A binder for this site must cover small nonpolar side chains while accommodating the glutamines, histidines and positively charged residues around them. The target is an HTH arsR-type domain-containing protein from Gemmatimonadota, possibly a single domain of it, and the binder is a 94-residue miniprotein. All structures and binding effects here are predicted, not measured, and could be mistaken.

Target sequence: MPNTHLVRAIEPAALARAADIIKLLGHAERLKIVEVLENNAATVTEIQDALDLPQAIVSQHLAKMRGCDIVAARRDGNHVYYRIVEPKVHHILNCIRHCDT

Starting binder, the first running best: SYRSLYRNLSEEEKRKVKSELKLFYDVEKGEDEAFAEKLLKLLEEGNYELAYAFVLYYISKDDEVAVEQLKNEKGVTEEEYEEMKKEYEEIMRQ

Co-folded model of the target and the binder:
């Protein structure tokens, strides 16, 4: 039997999900995009302008993050807005901000 | 046809797209080697009409929101999108 006071085990499904999130966000441009989205939904154009990145690159990062359920898209009038839907992203960003290295 | 997506661009826009396609290759060679290899081949051949369509289909193929944006922003018809899909599938089969 495992000794539970020696190990704070994470549920296997939660561990697998976290690994997927960490792997996908292990890209500086993706981290910058989620930083833009942290407090406000944004269109591809707004993300492009904020980061000075080509449309195709922003769109591909968003598609990969949407395919992993990290962001979601919502149509509002003639514009499509992206927003973060994975709560762990906010925790990851906070961790990065508070790392004194 | 999908070829007009690149062909009808201004000379300045064509230079920008060429630069962006090369940058997209650099990003994708670390992420999707099979796709990146095919893109590189098109760029080396100077086939920017097909390379542009190839990338645009790639970024939209599994995301219905991206498909709608492509059609609305680039004016891609259903017929053109089906042509882009056929070309993509053929290139990837090689």
């Amino acid at each position: 039997m495992p000794n539970t006071h020696l190990v704070r085990a994470i549920e296997p499904a939660a561990l697998a999900r976290a690994a997927d999130i960490i792997k996908l966000l292990g890209h500086a441009e993706r981290l910058k995009i989620v930083e833009v989205l942290e407090n406000n939904a944004a269109t591809v154009t707004e993300i492009q302008d904020a980061l000075d990145l080509p449309q195709a690159i922003v769109s591909q990062h968003l598609a990969k993050m949407r395919g992993c359920d990290i962001v979601a898209a919502r149509r509002d009038g003639n514009h499509v807005y992206y927003r973060i839907v994975e709560p762990k992203v906010h925790h990851i960003l906070n961790c990065i901000r508070h790392c004194d290295t | 046809s999908y070829r007009s997506l690149y062909r009808n661009l201004s000379e300045e826009e064509k230079r920008k797209v060429k630069s962006e396609l090369k940058l997209f290759y650099d990003v994708e060679k670390g992420e999707d080697e099979a796709f990146a290899e095919k893109l590189l081949k098109l760029l080396e051949e100077g086939n920017y009409e097909l390379a542009y369509a190839f990338v645009l289909y790639y970024i939209s193929k599994d995301d219905e929101v991206a498909v709608e944006q492509l059609k609305n922003e680039k004016g891609v018809t259903e017929e053109e999108y089906e042509e882009m899909k056929k070309e993509y599938e053929e290139i990837m089969r090689q």

The p.Val27Leu form of the binder is predicted to grip the target far more tightly. Val27, in binder helix 2, only grazes the target, whereas leucine packs against target His27, Ile57, Gln60 and His61. Binder Ile59 also gains contact with target Ala56 and Ser59. The longer side chain probably fills space that valine cannot reach. This mutant becomes the running best.

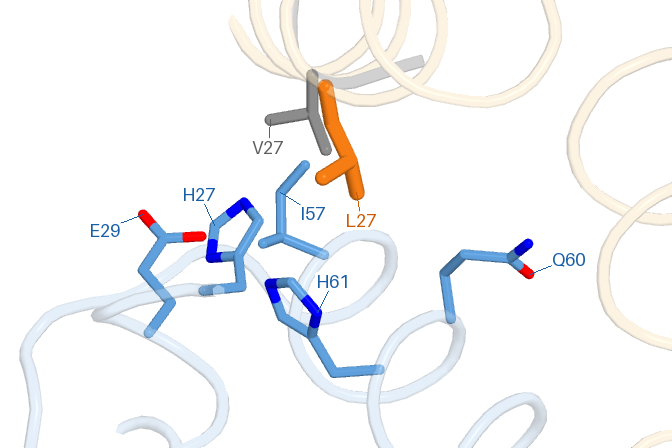
The p.Val27Leu swap beside target His27, Glu29, Ile57, Gln60 and His61, with the old side chain gray, the new one orange and target residues blue. Each close-up shows one of several predicted models, with close polar atoms joined by dashes; the description keeps to bonds found in a majority of the models.

If the binder takes on p.Glu28Lys, its predicted engagement with the target is severely impaired. Glu28, in helix 2, hydrogen-bonds to target Gln60 and forms a salt bridge with target Lys64. The mutant has no reliable placement, plausibly because two positive charges would now meet. The swap is dropped.

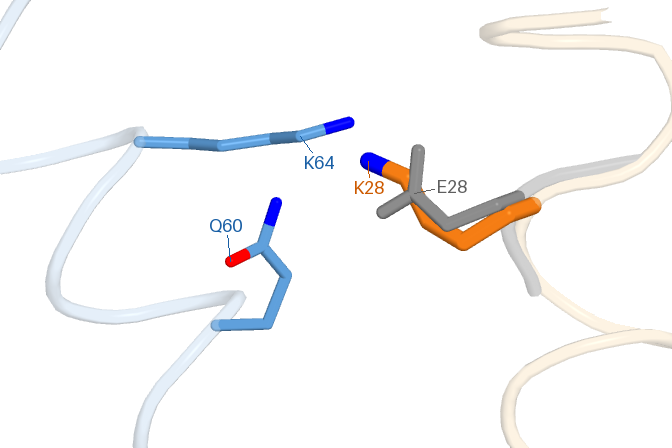
The p.Glu28Lys swap, overlaid on the earlier pose, with target Gln60 and Lys64.

From what the model says, p.Glu20Lys with p.Gln69Leu likely diminishes binding greatly. Glu20, in helix 2, rests on target Pro54 and Ala56 and hydrogen-bonds to the backbone of Gln55 and Ala56, which lysine is poorly suited to imitate. Binder Gln69, in helix 5, only brushes the target. The mutant's position is uncertain and the swaps' effects cannot be separated. Neither is kept.

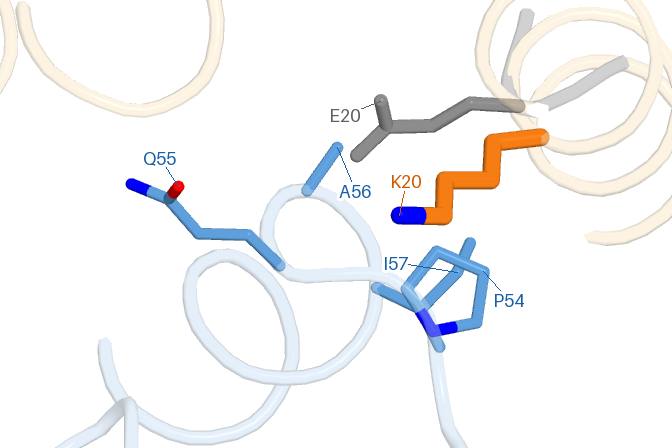
The p.Glu20Lys swap with target Pro54, Gln55, Ala56 and Ile57.

The p.Asn72Gln form is expected to grip about as tightly as the running best. The longer amide, in helix 5, turns a glancing contact with target Arg75 into a hydrogen bond, and binder Gln69 bonds to target Tyr82. Binder Leu27 loses target Ile57, however, so the changes may cancel. Asn72 stays.

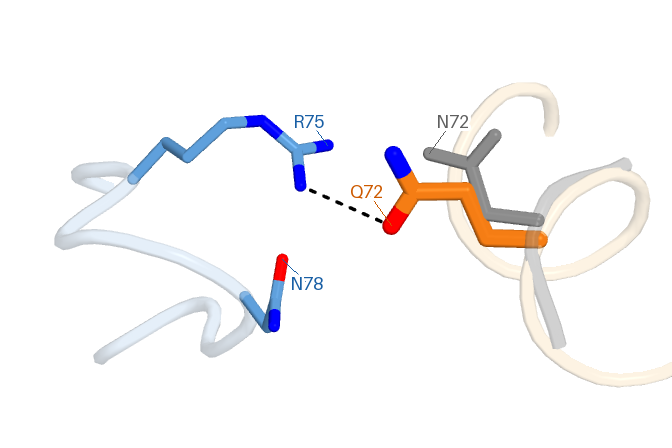
The p.Asn72Gln swap with target Arg75 and Asn78.

With p.Phe24Asn, p.Leu27Glu and p.Val65Tyr together, modelled engagement is badly impaired. In helix 2, Phe24 covers target Ala56, Ile57 and Gln60, which asparagine hardly reaches. Glu27 pairs with target Lys64 but gives up most of leucine's packing and approaches the like-charged target Glu29. Tyr65, in helix 5, keeps valine's contacts with target Arg66 and Ala73 and adds Val80. Lost nonpolar packing is a plausible cause, though no swap is isolated. All are discarded.

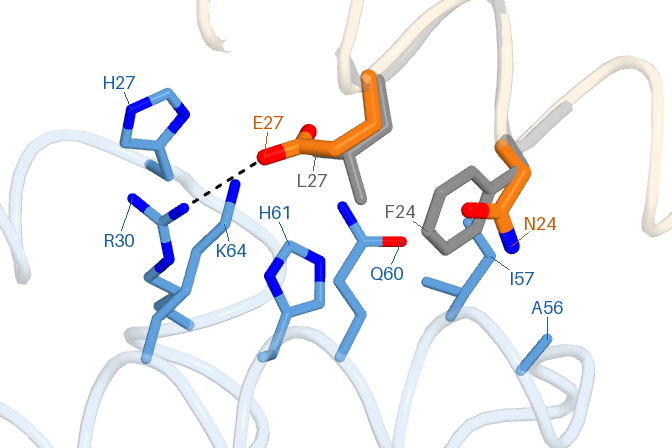
The p.Leu27Glu and p.Phe24Asn swaps with target His27, Arg30, Ala56, Ile57, Gln60, His61 and Lys64.

According to the model, p.Glu28Gln likely weakens binding sharply. Glutamine is about the size of glutamate but neutral, and it loses both the salt bridge to target Lys64 and the hydrogen bond to target Gln60. Together with the lysine result, this suggests that the negative charge matters. Glu28 stays.

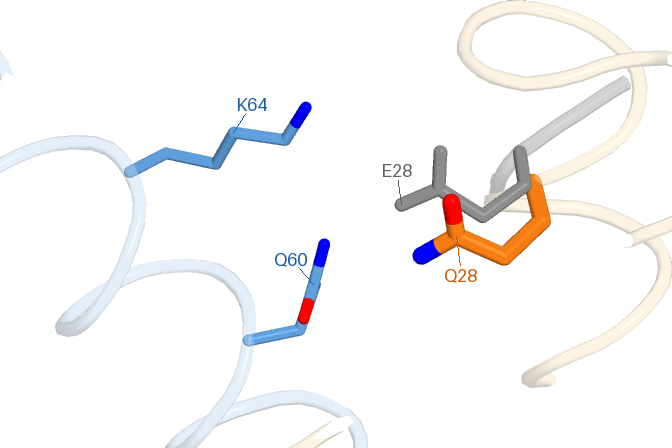
The p.Glu28Gln swap with target Gln60 and Lys64.

The p.Glu20Tyr form is predicted to grip far less tightly, and it finds no dependable pose. A bulky ring probably cannot replace the carboxylate that bonds to the backbone of target Gln55 and Ala56. The running best is unchanged.

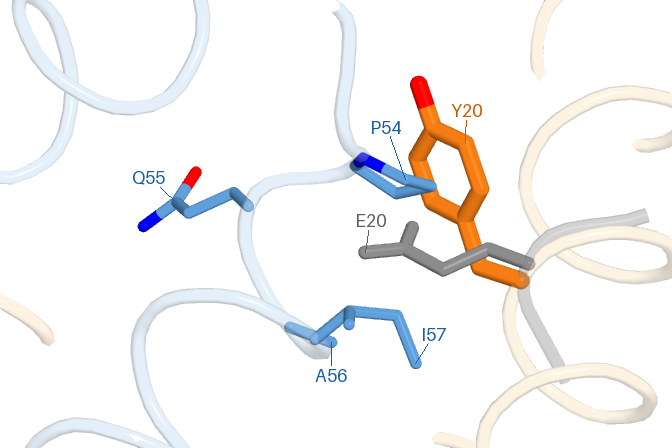
The p.Glu20Tyr swap with target Pro54, Gln55, Ala56 and Ile57.

If the binder takes on p.Phe24Gln and p.Ile59Tyr, its engagement is expected to fall steeply. Phe24 and Ile59, the latter in helix 4, both lie against target Ala56 and Gln60. Making one polar and the other bulkier may spoil that shared fit, but the mutant cannot be placed with confidence and either swap could be responsible. Both are dropped.

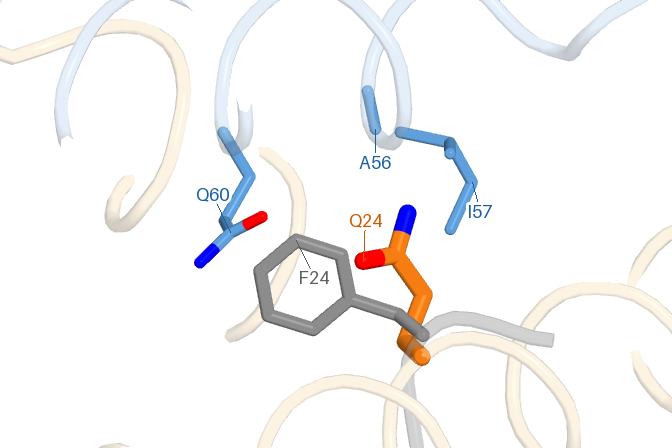
The p.Phe24Gln swap with target Ala56, Ile57 and Gln60.

The model indicates that p.Asp63Glu likely diminishes binding by a wide margin. This loop residue keeps its salt bridge to target Arg66 but no longer packs against target Ala63. Binder Leu23 also loses target Pro54, and Leu27 loses target His27 and Ile57. The extra methylene may shift the whole binder, so Asp63 stays.

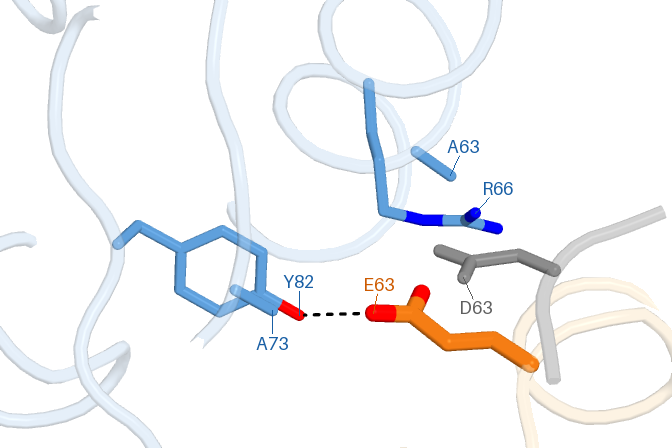
The p.Asp63Glu swap with target Ala63, Arg66, Ala73 and Tyr82.

The form carrying p.Tyr6Phe and p.Lys86Arg is predicted to grip more tightly. These positions, in helices 1 and 6, make no lasting contact with the target before or after. Binder Gln69 gains a hydrogen bond to target Tyr82, but the contacts do not show how either swap helps. Both enter the running best.

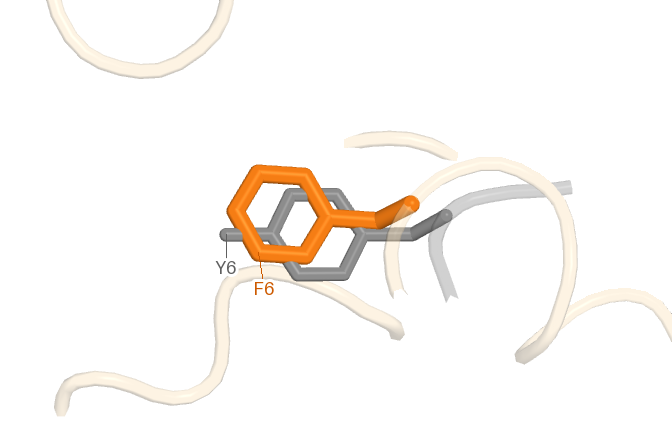
The p.Tyr6Phe swap, with no target residue near enough to draw.

With p.Leu21Asn, computed engagement is greatly impaired, and no trustworthy pose emerges. Leu21 has no regular target contact, so the interface offers no direct explanation. It may support the binder's fold around helix 2, a job that suits polar asparagine poorly. The swap is dropped.

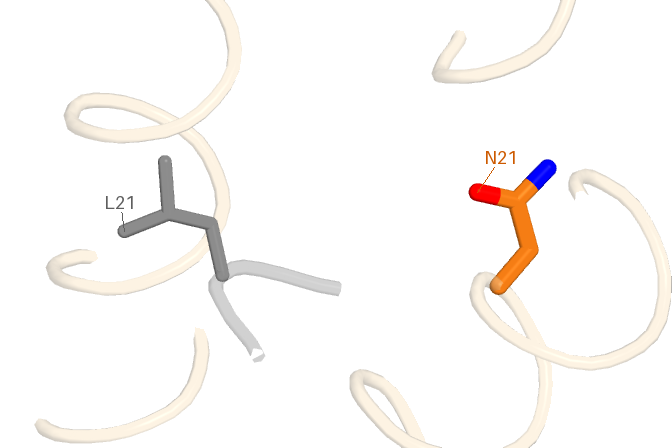
The p.Leu21Asn swap, overlaid on the earlier pose, with no target residue near enough to draw.

From what the model says, p.Leu23Met likely has little effect on binding. Methionine, similarly sized and nonpolar, lies against target Pro54 and Ile57 from helix 2, just as leucine does. The bond from binder Gln69 to target Tyr82 disappears at no evident cost. The running best stands.

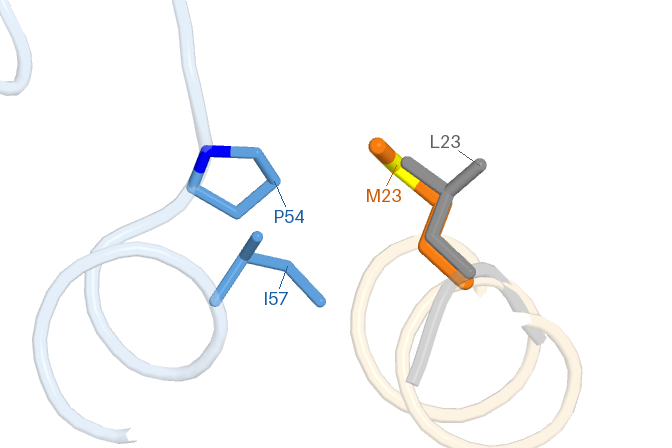
The p.Leu23Met swap with target Pro54 and Ile57.

The form combining p.Leu23Val, p.Phe24Tyr and p.Glu28Asp is expected to grip much less tightly. It has no credible placement, so any reason is conjecture. Valine may fall short of target Pro54 and Ile57, tyrosine adds a hydroxyl to a packed ring, and aspartate may not reach target Gln60 and Lys64. None is carried forward.

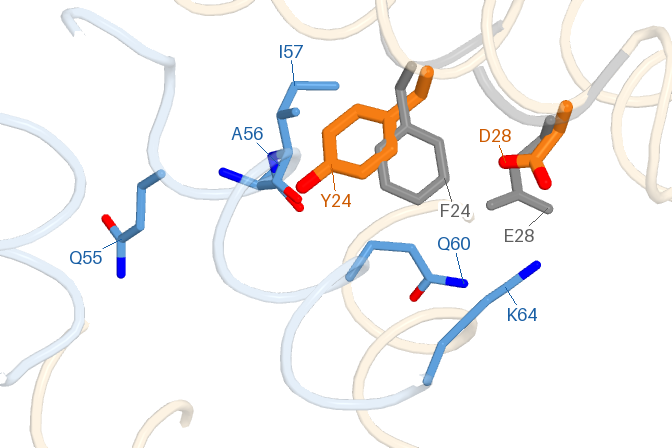
The p.Phe24Tyr and p.Glu28Asp swaps, overlaid on the earlier pose, with target Gln55, Ala56, Ile57, Gln60 and Lys64.

If the binder takes on p.Leu23Met, p.Tyr58Lys and p.Gln69Leu, its predicted engagement is enhanced. Met23 keeps target Pro54 and Ile57. Lys58, in helix 4, only skims target Gln60, where tyrosine packs, and Leu69 gives up glutamine's steady contacts with target Val80 and Tyr82. These losses do not explain the gain. Since p.Leu23Met alone is neutral, the benefit presumably involves one or both of the other swaps. All three join the running best.

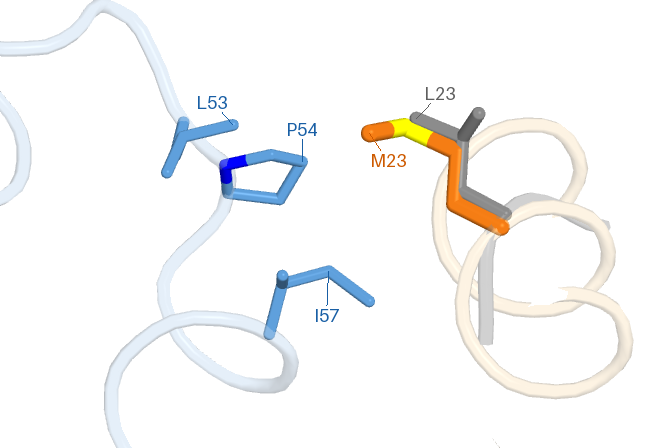
The p.Leu23Met swap with target Leu53, Pro54 and Ile57.

According to the model, p.Phe24Tyr alone likely diminishes binding severely. The ring still covers target Ala56, Ile57 and Gln60, but binder Glu20 loses its packing and backbone bond to Ala56, and Met23 loses Ile57. New contacts from binder Leu27 to Ile57 and Glu31 to Gln60 apparently do not compensate. Accommodating the hydroxyl may displace helix 2, and Phe24 stays.

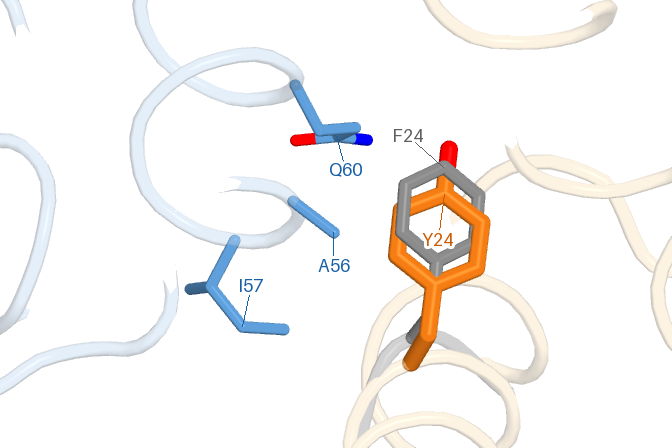
The p.Phe24Tyr swap with target Ala56, Ile57 and Gln60.

The p.Glu64Ile form is predicted to grip less tightly. Glu64, in helix 5, forms a salt bridge with target Arg66, which isoleucine merely brushes. Losing that charge pair probably outweighs new contacts from binder Asp62 to target Gln60 and binder Glu68 to target Arg75. The swap is dropped.

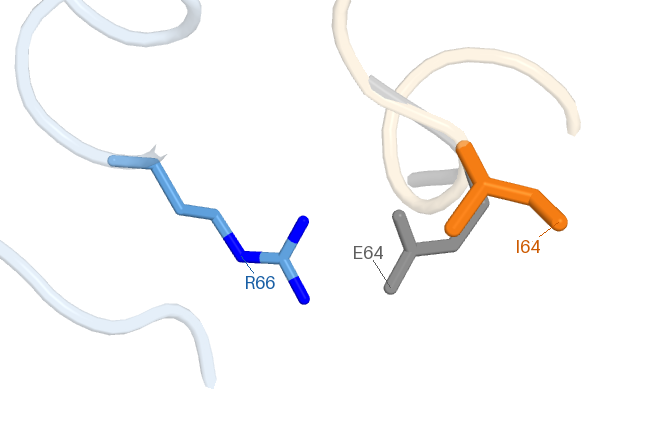
The p.Glu64Ile swap with target Arg66.

With p.Ser19Glu, modelled engagement is enhanced. Neither side chain at this helix 2 position contacts the target consistently, although binder Glu68 gains packing against target Arg75. Glutamate might stabilize the helix or complement the site's positive charge, but the contacts leave the cause open. The swap enters the running best.

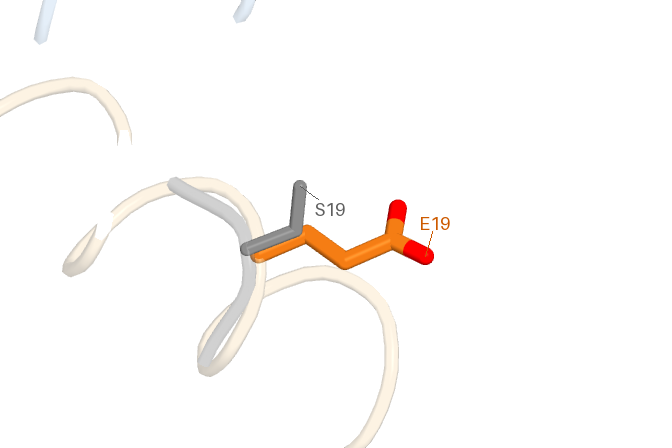
The p.Ser19Glu swap, with no target residue near enough to draw.

The best design overall carries p.Tyr6Phe, p.Ser19Glu, p.Leu23Met, p.Val27Leu, p.Tyr58Lys, p.Gln69Leu and p.Lys86Arg. It is predicted to bind far better than the start, with a confidently modelled interface in which Leu69 does rest on target Val80.

Final binder: SYRSLFRNLSEEEKRKVKEELKMFYDLEKGEDEAFAEKLLKLLEEGNYELAYAFVLYKISKDDEVAVELLKNEKGVTEEEYEEMKREYEEIMRQ

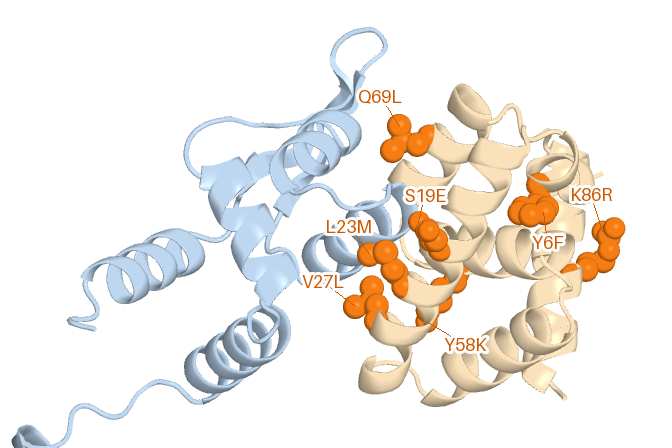
The whole final complex, with the target pale blue, the binder pale orange and side chains that differ from the start as orange spheres.

For this target, the predictions favor a close nonpolar fit across its surface from Pro54 to His61. On the binder, that means leucine or methionine at 23, phenylalanine at 24 and leucine at 27, with Ile59 alongside. Around this patch they favor carboxylates: Glu20 for the backbone of target Gln55 and Ala56, Glu28 for target Gln60 and Lys64, and Asp63 and Glu64 for target Arg66. Binder Glu31, Glu68 and Glu73 also meet target Arg30 and Lys64, Arg75, and Gln55 respectively, though these binder positions are untested.

The predictions argue against replacing the acids at 20, 28 and 64, lengthening Asp63, adding polar groups at 24, or putting asparagine at 21. Even a swap that keeps its own contacts can cost its neighbors theirs, and an added hydrogen bond at the edge need not improve predicted binding.